# Fitting a helical minibinder to a nitroreductase surface

This site posed a mixed chemical problem: oily and aromatic side chains lay among glycine-rich loops and charged groups, and covering the former risked stripping water from the latter. The target was a deazaflavin-dependent nitroreductase family protein from Cryptosporangium, possibly a single domain of it. All structures and binding outcomes here were predicted, with no experiment behind them.

Target sequence: MASFNDTVIENFRANDGVLGGHWEGKETLLLHTPGRKSGKNFVNPLVAAPFEGSYIVCGSGGGVPEDPQWVANLEAVDGPVTVELGSRTVQADVRVVRPGRDDDWEKLYGVWREYWPDAADYETKTDRKFPVAVVTVR

Starting binder, 63 residues: SEEEKIEEIIEELIEHLEKSPDELAYGLINKLKDGSREEKIKIMFDAAEYIPDFMEEVKDLFS

Structure prediction before any mutation:
């Protein structure tokens, strides 16, 4: 039986990158990352806040206590990654932005948080501050 | 009762989402556990859109 994640990916691809329901009216993308250990390709559908010609995605995991694995996998990549946007598959440059490490974290997370207000609920589930990534299509 | 059926579908849905959780799944789980009745019902329908077996259960509830 297909997982929820697999079904979301199938629906994304079948509908030119548009997810309905809870995500109606919001930009989403499929982020491809190689597993650090396995080399296996992982695909994560993420809410993607448009910002200054780029997109901001967030490692909130819906408020889980640890960063999703894709954050560390993404940060370990040298070079661009594959991203699915709309009906397109593109190469994108990525920059992971971490709280407490990067001076622009508050600004960039603030953009994502305003775009996706469910983040307020995620913040109530954990003391973790969520890393973000700036995704820029080549 | 209708309320008992709604709660059973929500519990089954949470169990399904928890088997292979991802970022979008956890967002739905939070709403299904902590939301108002109206929010839980909305999320039940939204999530069932992505889980065909539950879509049939949801349709049967309102038939």
């Amino acid at each position: 039986m297909a997982s929820f994640n697999d079904t979301v990916i199938e629906n994304f691809r079948a509908n030119d990158g548009v997810l309905g329901g809870h995500w109606e009216g919001k930009e989403t993308l499929l982020l491809h990352t190689p597993g650090r250990k396995s080399g296996k390709n992982f695909v994560n559908p993420l809410v993607a806040a448009p910002f200054e010609g780029s997109y901001i995605v967030c490692g909130s995991g819906g408020g889980v206590p640890e960063d999703p694995q894709w954050v560390a996998n993404l940060e370990a990549v040298d070079g661009p990654v594959t991203v699915e946007l709309g009906s397109r598959t593109v190469q994108a440059d990525v920059r992971v932005v971490r709280p407490g490490r990067d001076d622009d974290w508050e600004k960039l997370y603030g953009v994502w948080r305003e775009y996706w207000p469910d983040a307020a609920d995620y913040e109530t589930k954990t003391d973790r501050k969520f890393p973000v990534a700036v995704v820029t299509v080549r | 009762s209708e309320e008992e059926k709604i709660e059973e579908i929500i519990e089954e849905l949470i169990e399904h989402l928890e088997k292979s959780p991802d970022e979008l799944a956890y967002g739905l789980i939070n709403k299904l556990k902590d939301g108002s009745r109206e929010e839980k019902i909305k999320i039940m329908f939204d999530a069932a859109e992505y889980i065909p077996d539950f879509m049939e259960e949801v349709k049967d509830l309102f038939s």

Each design was built on and compared with the template, the best binder up to that point. Substituted residues always belong to the binder, and the partners they touch belong to the target.

## 1. Positions 23 and 31

The first design put glutamine in place of Glu23, which hydrogen-bonded to target Trp70, and glutamate in place of Lys31, which formed a salt bridge with target Asp118. Predicted affinity was much lower, and no reliable complex emerged. Glu31 may have repelled Asp118, although the charge lost at 23 could also have mattered.

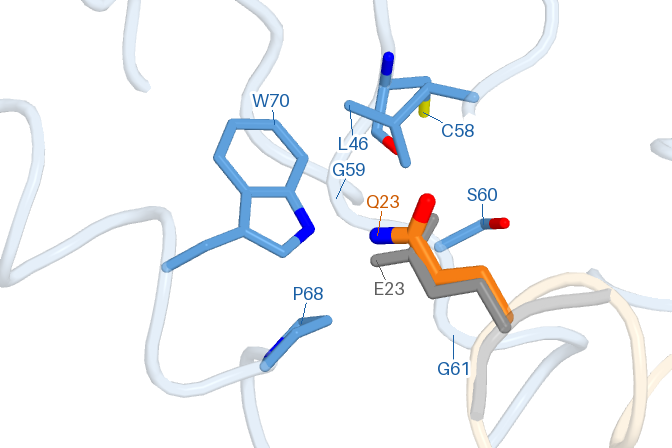
Glutamine in place of Glu23, overlaid on the earlier pose near Leu46 and Trp70, with the old side chain gray, the new orange and target residues blue. In every panel, a dashed line is a polar contact in that particular model; the discussion ignores those that don't recur across predictions.

## 2. Positions 27, 34 and 49

Asparagine went in place of Gly27, lysine in place of Asp34 and arginine in place of Glu49. Asp34 had paired with target Lys125, while the others only grazed the target. The combination was predicted to be very harmful. Its placement was uncertain, but repulsion between Lys34 and Lys125 was plausible.

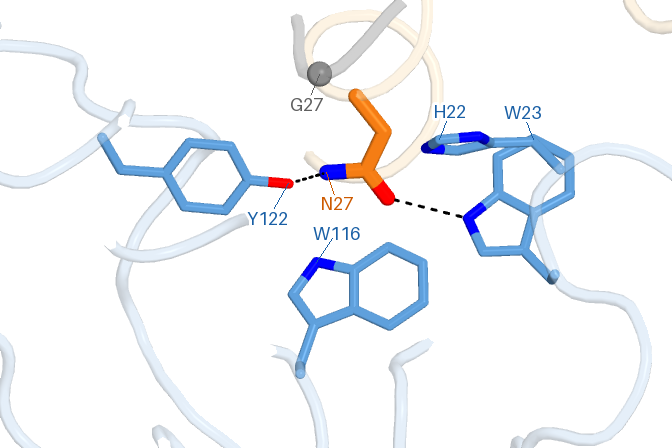
Asparagine in place of Gly27, near target Trp23, Trp116 and Tyr122.

## 3. Positions 23, 24 and 26

This design had aspartate in place of Glu23 (Trp70's partner), methionine in place of Leu24 (against Trp23 and Pro45) and leucine in place of Tyr26 (against Val64). It was predicted to improve binding and became the template.

Asp23 kept the Trp70 hydrogen bond and added one to Gly61's backbone. Met24 additionally reached Leu19, Thr28 and Leu46, while Leu26 touched Gly61 and Val64. Flexible methionine probably filled its hollow better, though no substitution was tested alone.

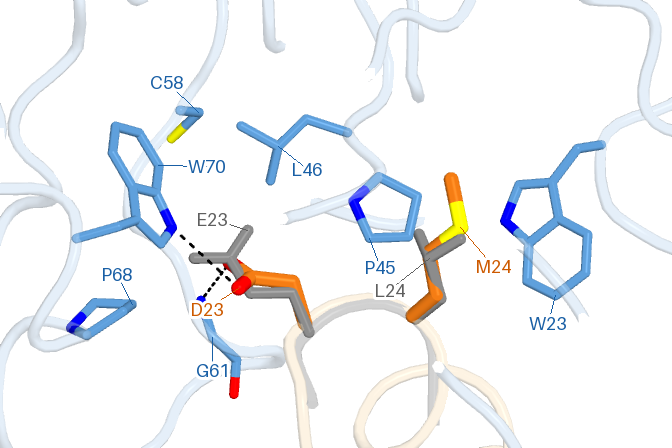
Aspartate in place of Glu23 and methionine in place of Leu24, near target Trp23, Leu46 and Trp70.

## 4. Positions 28 and 50

Tryptophan went in place of Leu28, which lay against Phe4, His22 and Trp23, and glutamine in place of Tyr50, which spanned Phe4, Thr7, Val8, Asn11, Leu19 and Trp23. Together they were predicted to impair binding severely. Without a dependable structure, crowding at 28 and lost aromatic packing at 50 both remained possible.

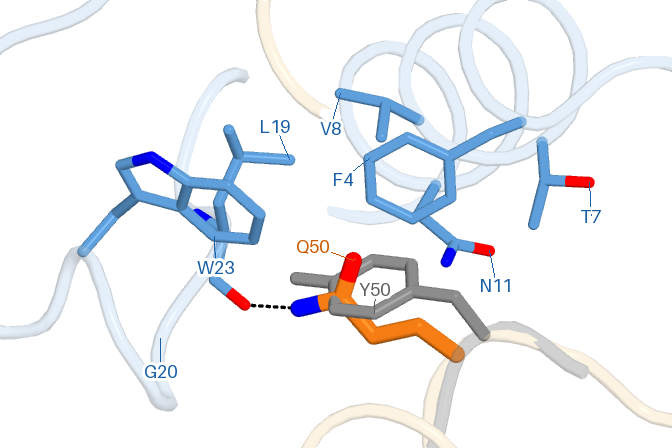
Glutamine in place of Tyr50, near target Phe4, Leu19 and Trp23.

## 5. Positions 27 and 51

Next came glutamine in place of Gly27, which brushed Gly62 and Tyr122, and leucine in place of Ile51, which touched Phe4. Predicted affinity was much higher, and both substitutions entered the template.

Gln27 hydrogen-bonded to Trp23 and rested on Trp116, apparently using space that glycine had left empty. Leu51 stayed on Phe4 and may have shared the credit. Binder Lys31 gained contact with His22, while Asp23 lost Gly61.

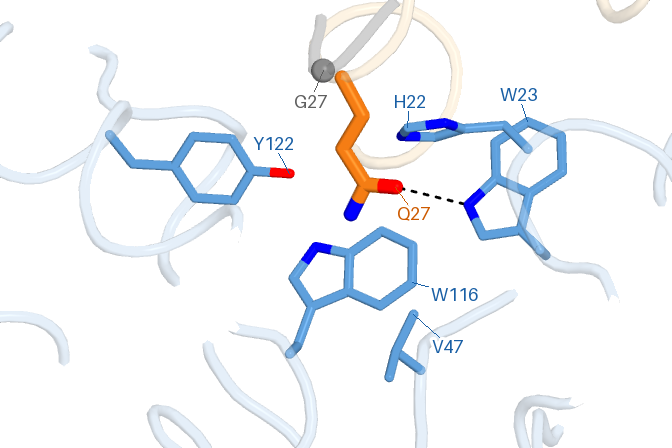
Glutamine in place of Gly27, near target Trp23, Trp116 and Tyr122.

## 6. Positions 23 and 43

Leucine was tried in place of Asp23, Trp70's partner, with alanine in place of Ile43, which touched His22. The pair was predicted to be strongly harmful. Leu23 met Gly61 and Pro68 but could not hydrogen-bond to Trp70, and Ala43 made no lasting contact. Either loss could have been responsible.

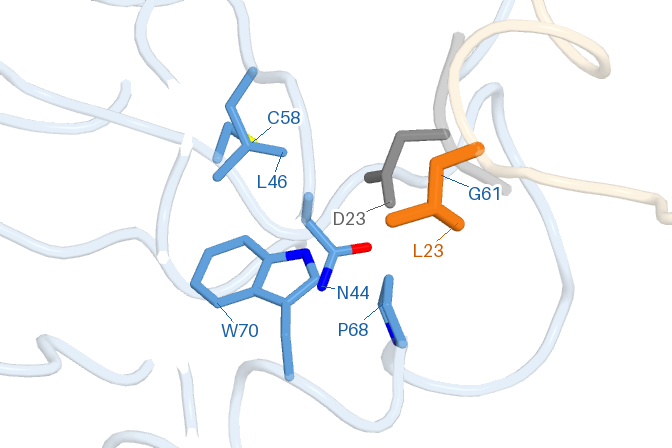
Leucine in place of Asp23, near target Gly61, Pro68 and Trp70.

## 7. Positions 27 and 28

Here serine stood in place of Gln27, and tryptophan in place of Leu28; both originals contacted target Trp23. Predicted affinity fell sharply, leaving no trustworthy pose. Serine was probably too short to reach Trp23, and the recurrence of Trp28 in a weakened design suggested excess bulk.

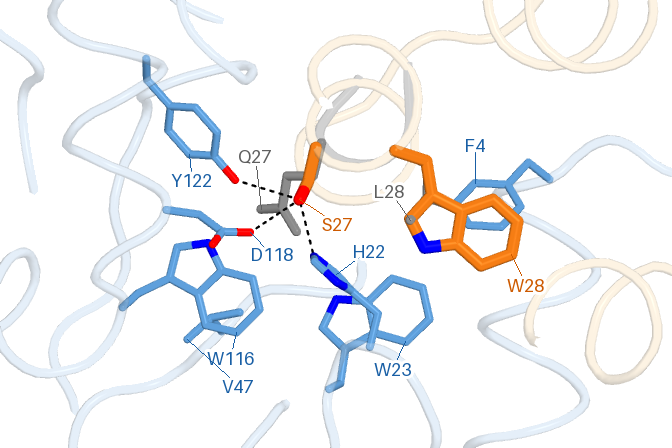
Serine in place of Gln27 and tryptophan in place of Leu28, near target Phe4, His22 and Trp23.

## 8. Positions 16 and 46

The substitutions were serine in place of His16, which touched Met1, and alanine in place of Asp46, which hydrogen-bonded to His22's backbone. They were predicted to impair binding greatly. Ser16 lost Met1, Ala46 retained only Gly21, and binder Asp23 lost its Trp70 bond. Removing a backbone anchor may have loosened the wider interface.

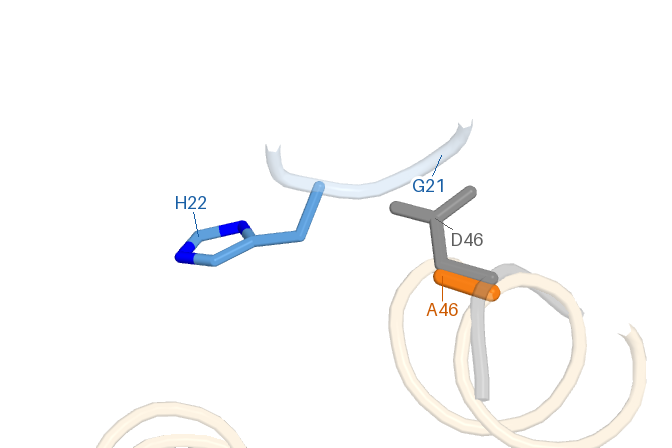
Alanine in place of Asp46, near target Gly21 and His22.

## 9. Positions 23 and 27

Phenylalanine went in place of Asp23 and leucine in place of Gln27, residues that hydrogen-bonded to Trp70 and Trp23 respectively. Predicted affinity was far lower. The docking was unresolved, but neither new side chain could accept a hydrogen bond from a tryptophan's ring NH.

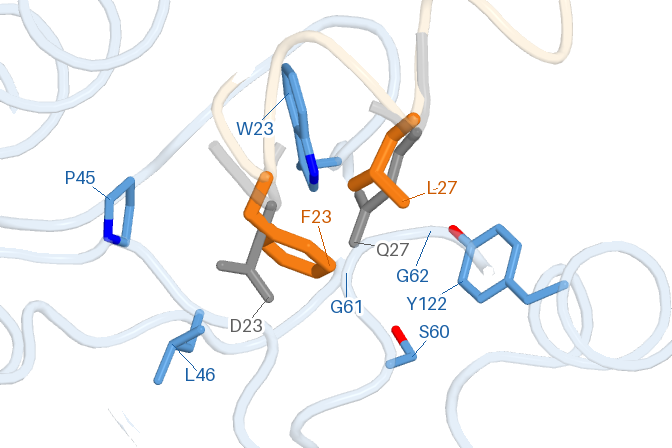
Phenylalanine in place of Asp23 and leucine in place of Gln27, near target Trp23, Leu46 and Tyr122.

## 10. Positions 25, 51 and 54

This design carried phenylalanine in place of Ala25 and lysine in place of Leu51, both neighbors of Phe4, plus leucine in place of Phe54, which touched Met1. The prediction was for severe harm, with no convincing complex. Added bulk or charge beside Phe4 might have disrupted its packing.

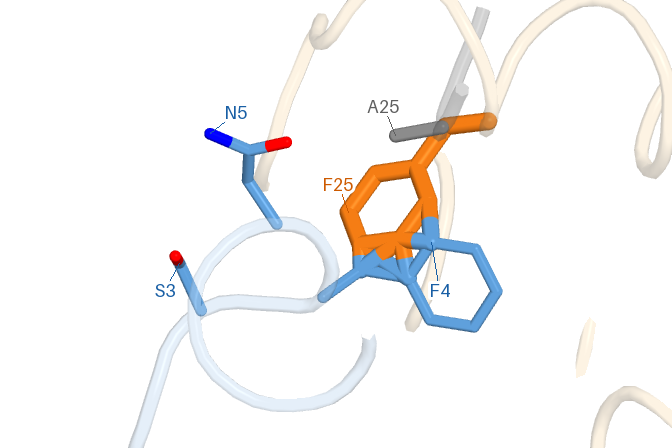
Phenylalanine in place of Ala25, near target Phe4 and Asn5.

## 11. Positions 16, 26 and 50

Valine went in place of His16 (on Met1), glutamine in place of Leu26 (on Gly61 and Val64) and valine in place of the broadly packed Tyr50. These were predicted to impair binding.

Val16 lost Met1, while Gln26 added Gly62. Val50 still touched Phe4, Thr7 and Val8, but lost Asn11, Leu19, Trp23 and a hydrogen bond to Gly20's backbone, suggesting that tyrosine's reach mattered.

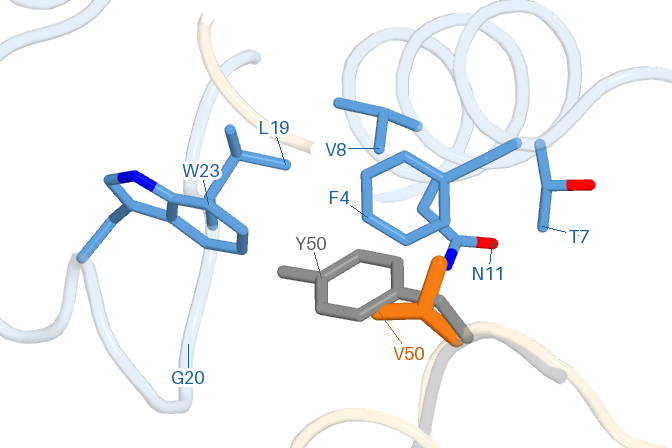
Valine in place of Tyr50, near target Phe4, Gly20 and Trp23.

## 12. Positions 23, 24 and 51

Asparagine was put in place of Asp23 (Trp70's partner), alanine in place of Met24 (between Trp23 and Leu46) and alanine in place of Leu51 (on Phe4). Predicted affinity dropped steeply, and the binder's position became uncertain. The alanines probably surrendered hydrophobic packing, obscuring any effect of neutralizing position 23.

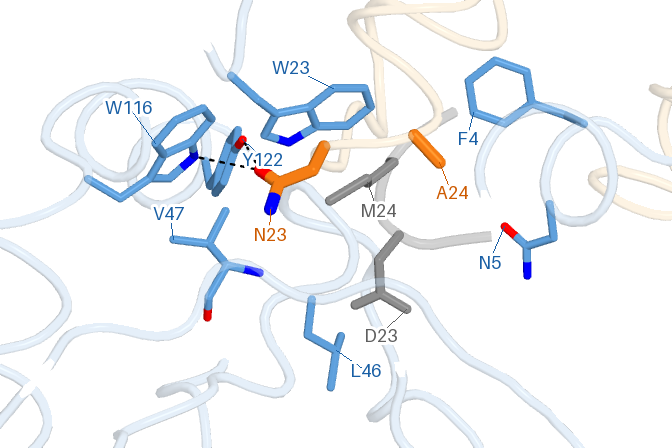
Alanine in place of Met24 and asparagine in place of Asp23, near target Trp23 and Leu46.

## 13. Positions 27 and 43

Methionine went in place of Gln27, Trp23's hydrogen-bond partner, and leucine in place of Ile43, beside His22. The design was predicted to be very harmful to binding. Met27 contacted Trp23, Val47, Trp116 and Tyr122 but made no hydrogen bond, while Leu43 kept His22. Broader packing seemingly could not replace the polar interaction, although Leu43 might have contributed.

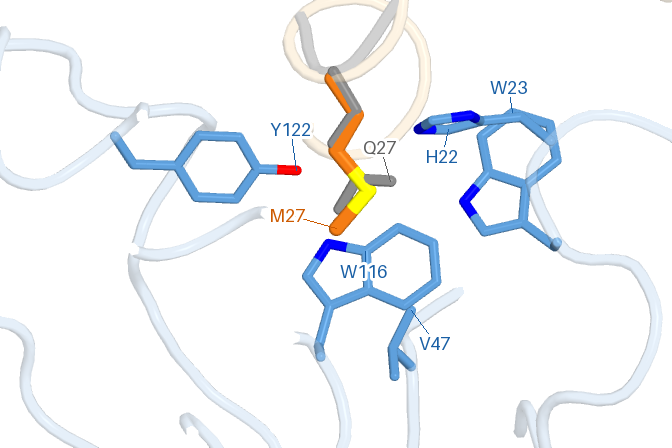
Methionine in place of Gln27, near target Trp23, Val47 and Trp116.

## 14. Positions 22 and 28

This design used asparagine in place of Asp22, which touched Asn5, and methionine in place of Leu28, against Phe4, His22 and Trp23. The pair was predicted to be harmless, with no clear gain, so the template stayed. Asn22 hydrogen-bonded to Asn5, and Met28 lost only His22. Both changes may have been minor, or they may have canceled.

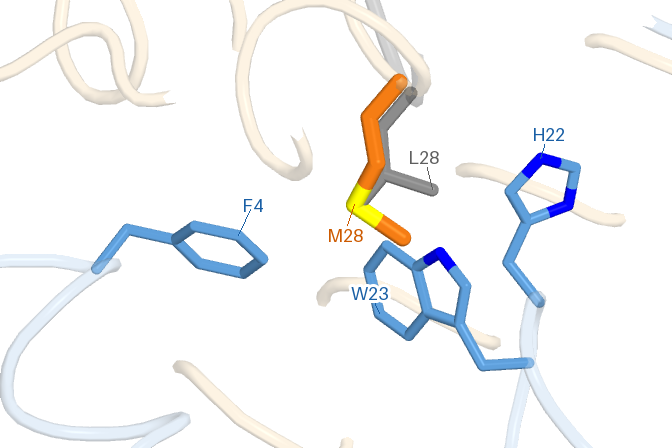
Methionine in place of Leu28, near target Phe4, His22 and Trp23.

## 15. Positions 22 and 49

Serine went in place of Asp22, beside Asn5, and leucine in place of Glu49, which skimmed Gly20 and Gly21. They were predicted to be helpful and joined the template.

Ser22 hydrogen-bonded to Asn5, Leu49 remained peripheral, and binder Asp46 regained packing against His22. Because Asn22 had also bonded to Asn5 without benefit, the contacts did not fully explain the gain.

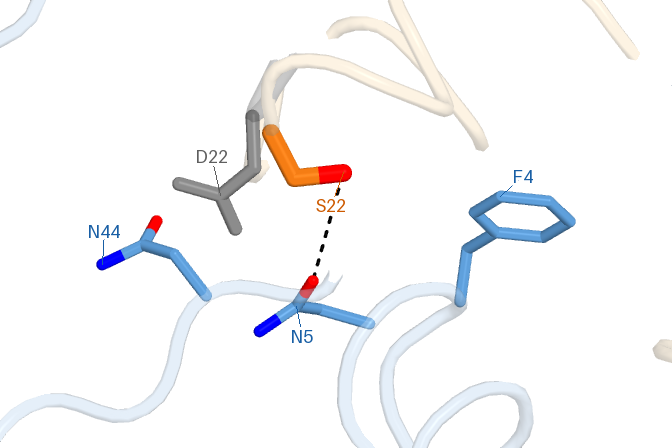
Serine in place of Asp22, near target Phe4 and Asn5.

## 16. Positions 17 and 51

Phenylalanine stood in place of Leu17, and isoleucine returned in place of Leu51; both leucines touched Phe4. Predicted affinity was lower. Both replacements still met Phe4, and binder Asp53 lost Met1. These contacts explained little, though side-chain shape may have mattered.

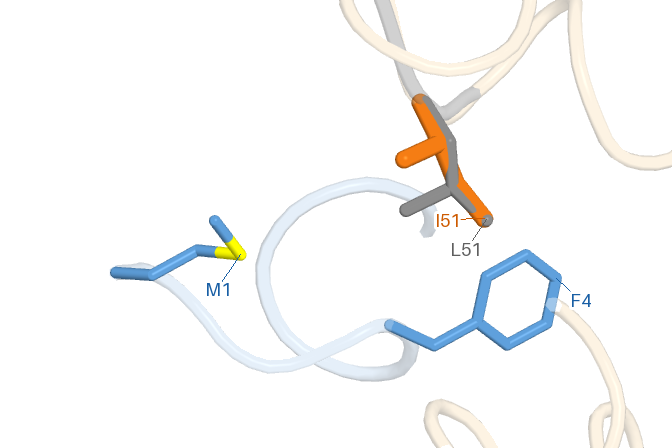
Isoleucine in place of Leu51, near target Met1 and Phe4.

## 17. Positions 31, 34 and 51

Tryptophan went in place of Lys31 and leucine in place of Asp34, the salt-bridge partners of Asp118 and Lys125, with asparagine in place of Leu51 on Phe4. A large impairment of binding was predicted. Trp31 hydrogen-bonded to Asp118 and Leu34 touched Lys125, but both charge pairs were gone, and Asn51 scarcely reached Phe4. The losses probably compounded.

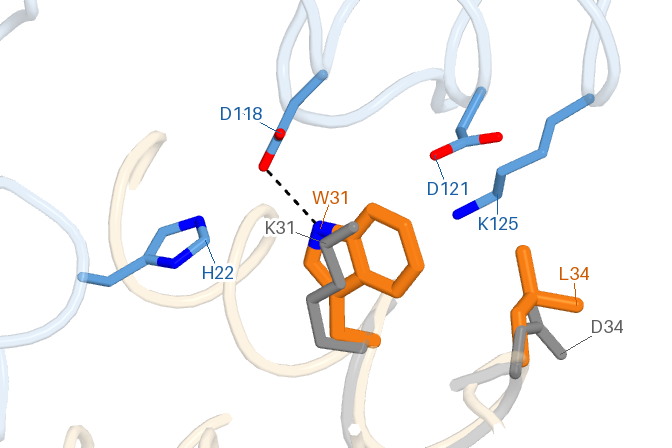
Tryptophan in place of Lys31 and leucine in place of Asp34, near target Asp118 and Lys125.

## 18. Positions 30 and 51

Glutamate was tried in place of Asn30, which hydrogen-bonded to Gly62's backbone, with phenylalanine in place of Leu51 on Phe4. This was predicted to be harmful.

Glu30 formed a salt bridge with Lys125 but lost Gly62 and approached the like-charged Asp121. Phe51 added Thr7, while binder Ile43 and Asp46 lost His22. These costs apparently outweighed the new contacts.

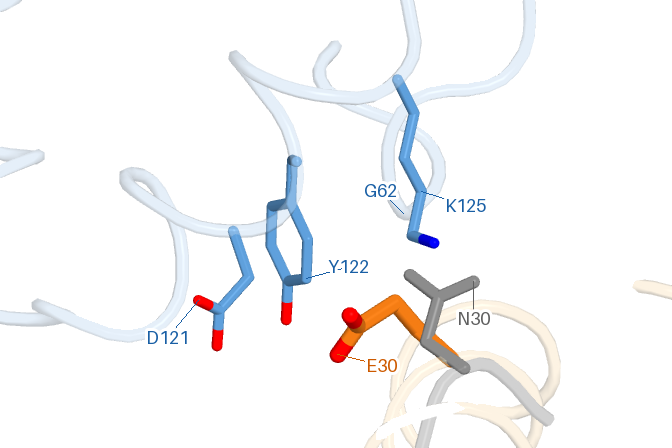
Glutamate in place of Asn30, near target Gly62, Asp121 and Lys125.

## What this target wants from a binder

Design 15 was the best overall, with a confidently modeled interface and much higher predicted affinity than the start. It carried Ser22, Asp23, Met24, Leu26, Gln27, Leu49 and Leu51.

Final sequence: SEEEKIEEIIEELIEHLEKSPSDMALQLINKLKDGSREEKIKIMFDAALYLPDFMEEVKDLFS

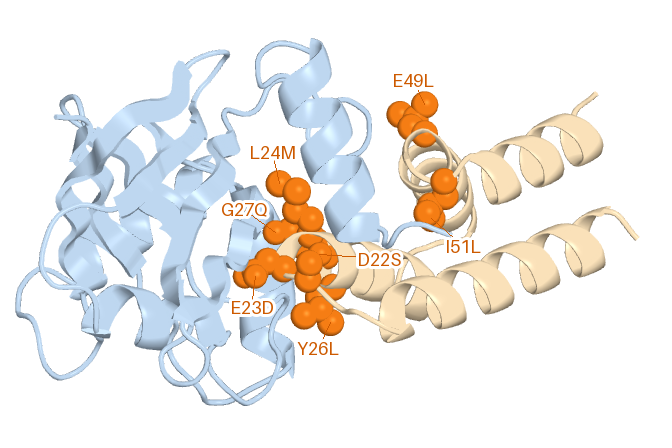
The final complex, with the target pale blue, the binder pale orange and side chains differing from the start as orange spheres.

Substitutions always came in groups, so individual preferences remained inferences. The predictions favored hydrophobic packing around target Phe4 and Trp23, supplied by binder Leu17, a small Ala25, a flexible Met24, medium-sized Leu28 and Leu51, and a long aromatic Tyr50.

They also favored well-placed polar groups on the binder: an acid at 23 for Trp70, glutamine at 27 for Trp23, and Asn30 and Asp46 for the backbones of Gly62 and His22. Binder Lys31 and Asp34 complemented target Asp118 and Lys125.

The predictions argued against reversing those charges, trading hydrogen bonds for oily contacts, shrinking position 24 or 50, and putting bulky rings or polar side chains into the hydrophobic cluster around target Phe4.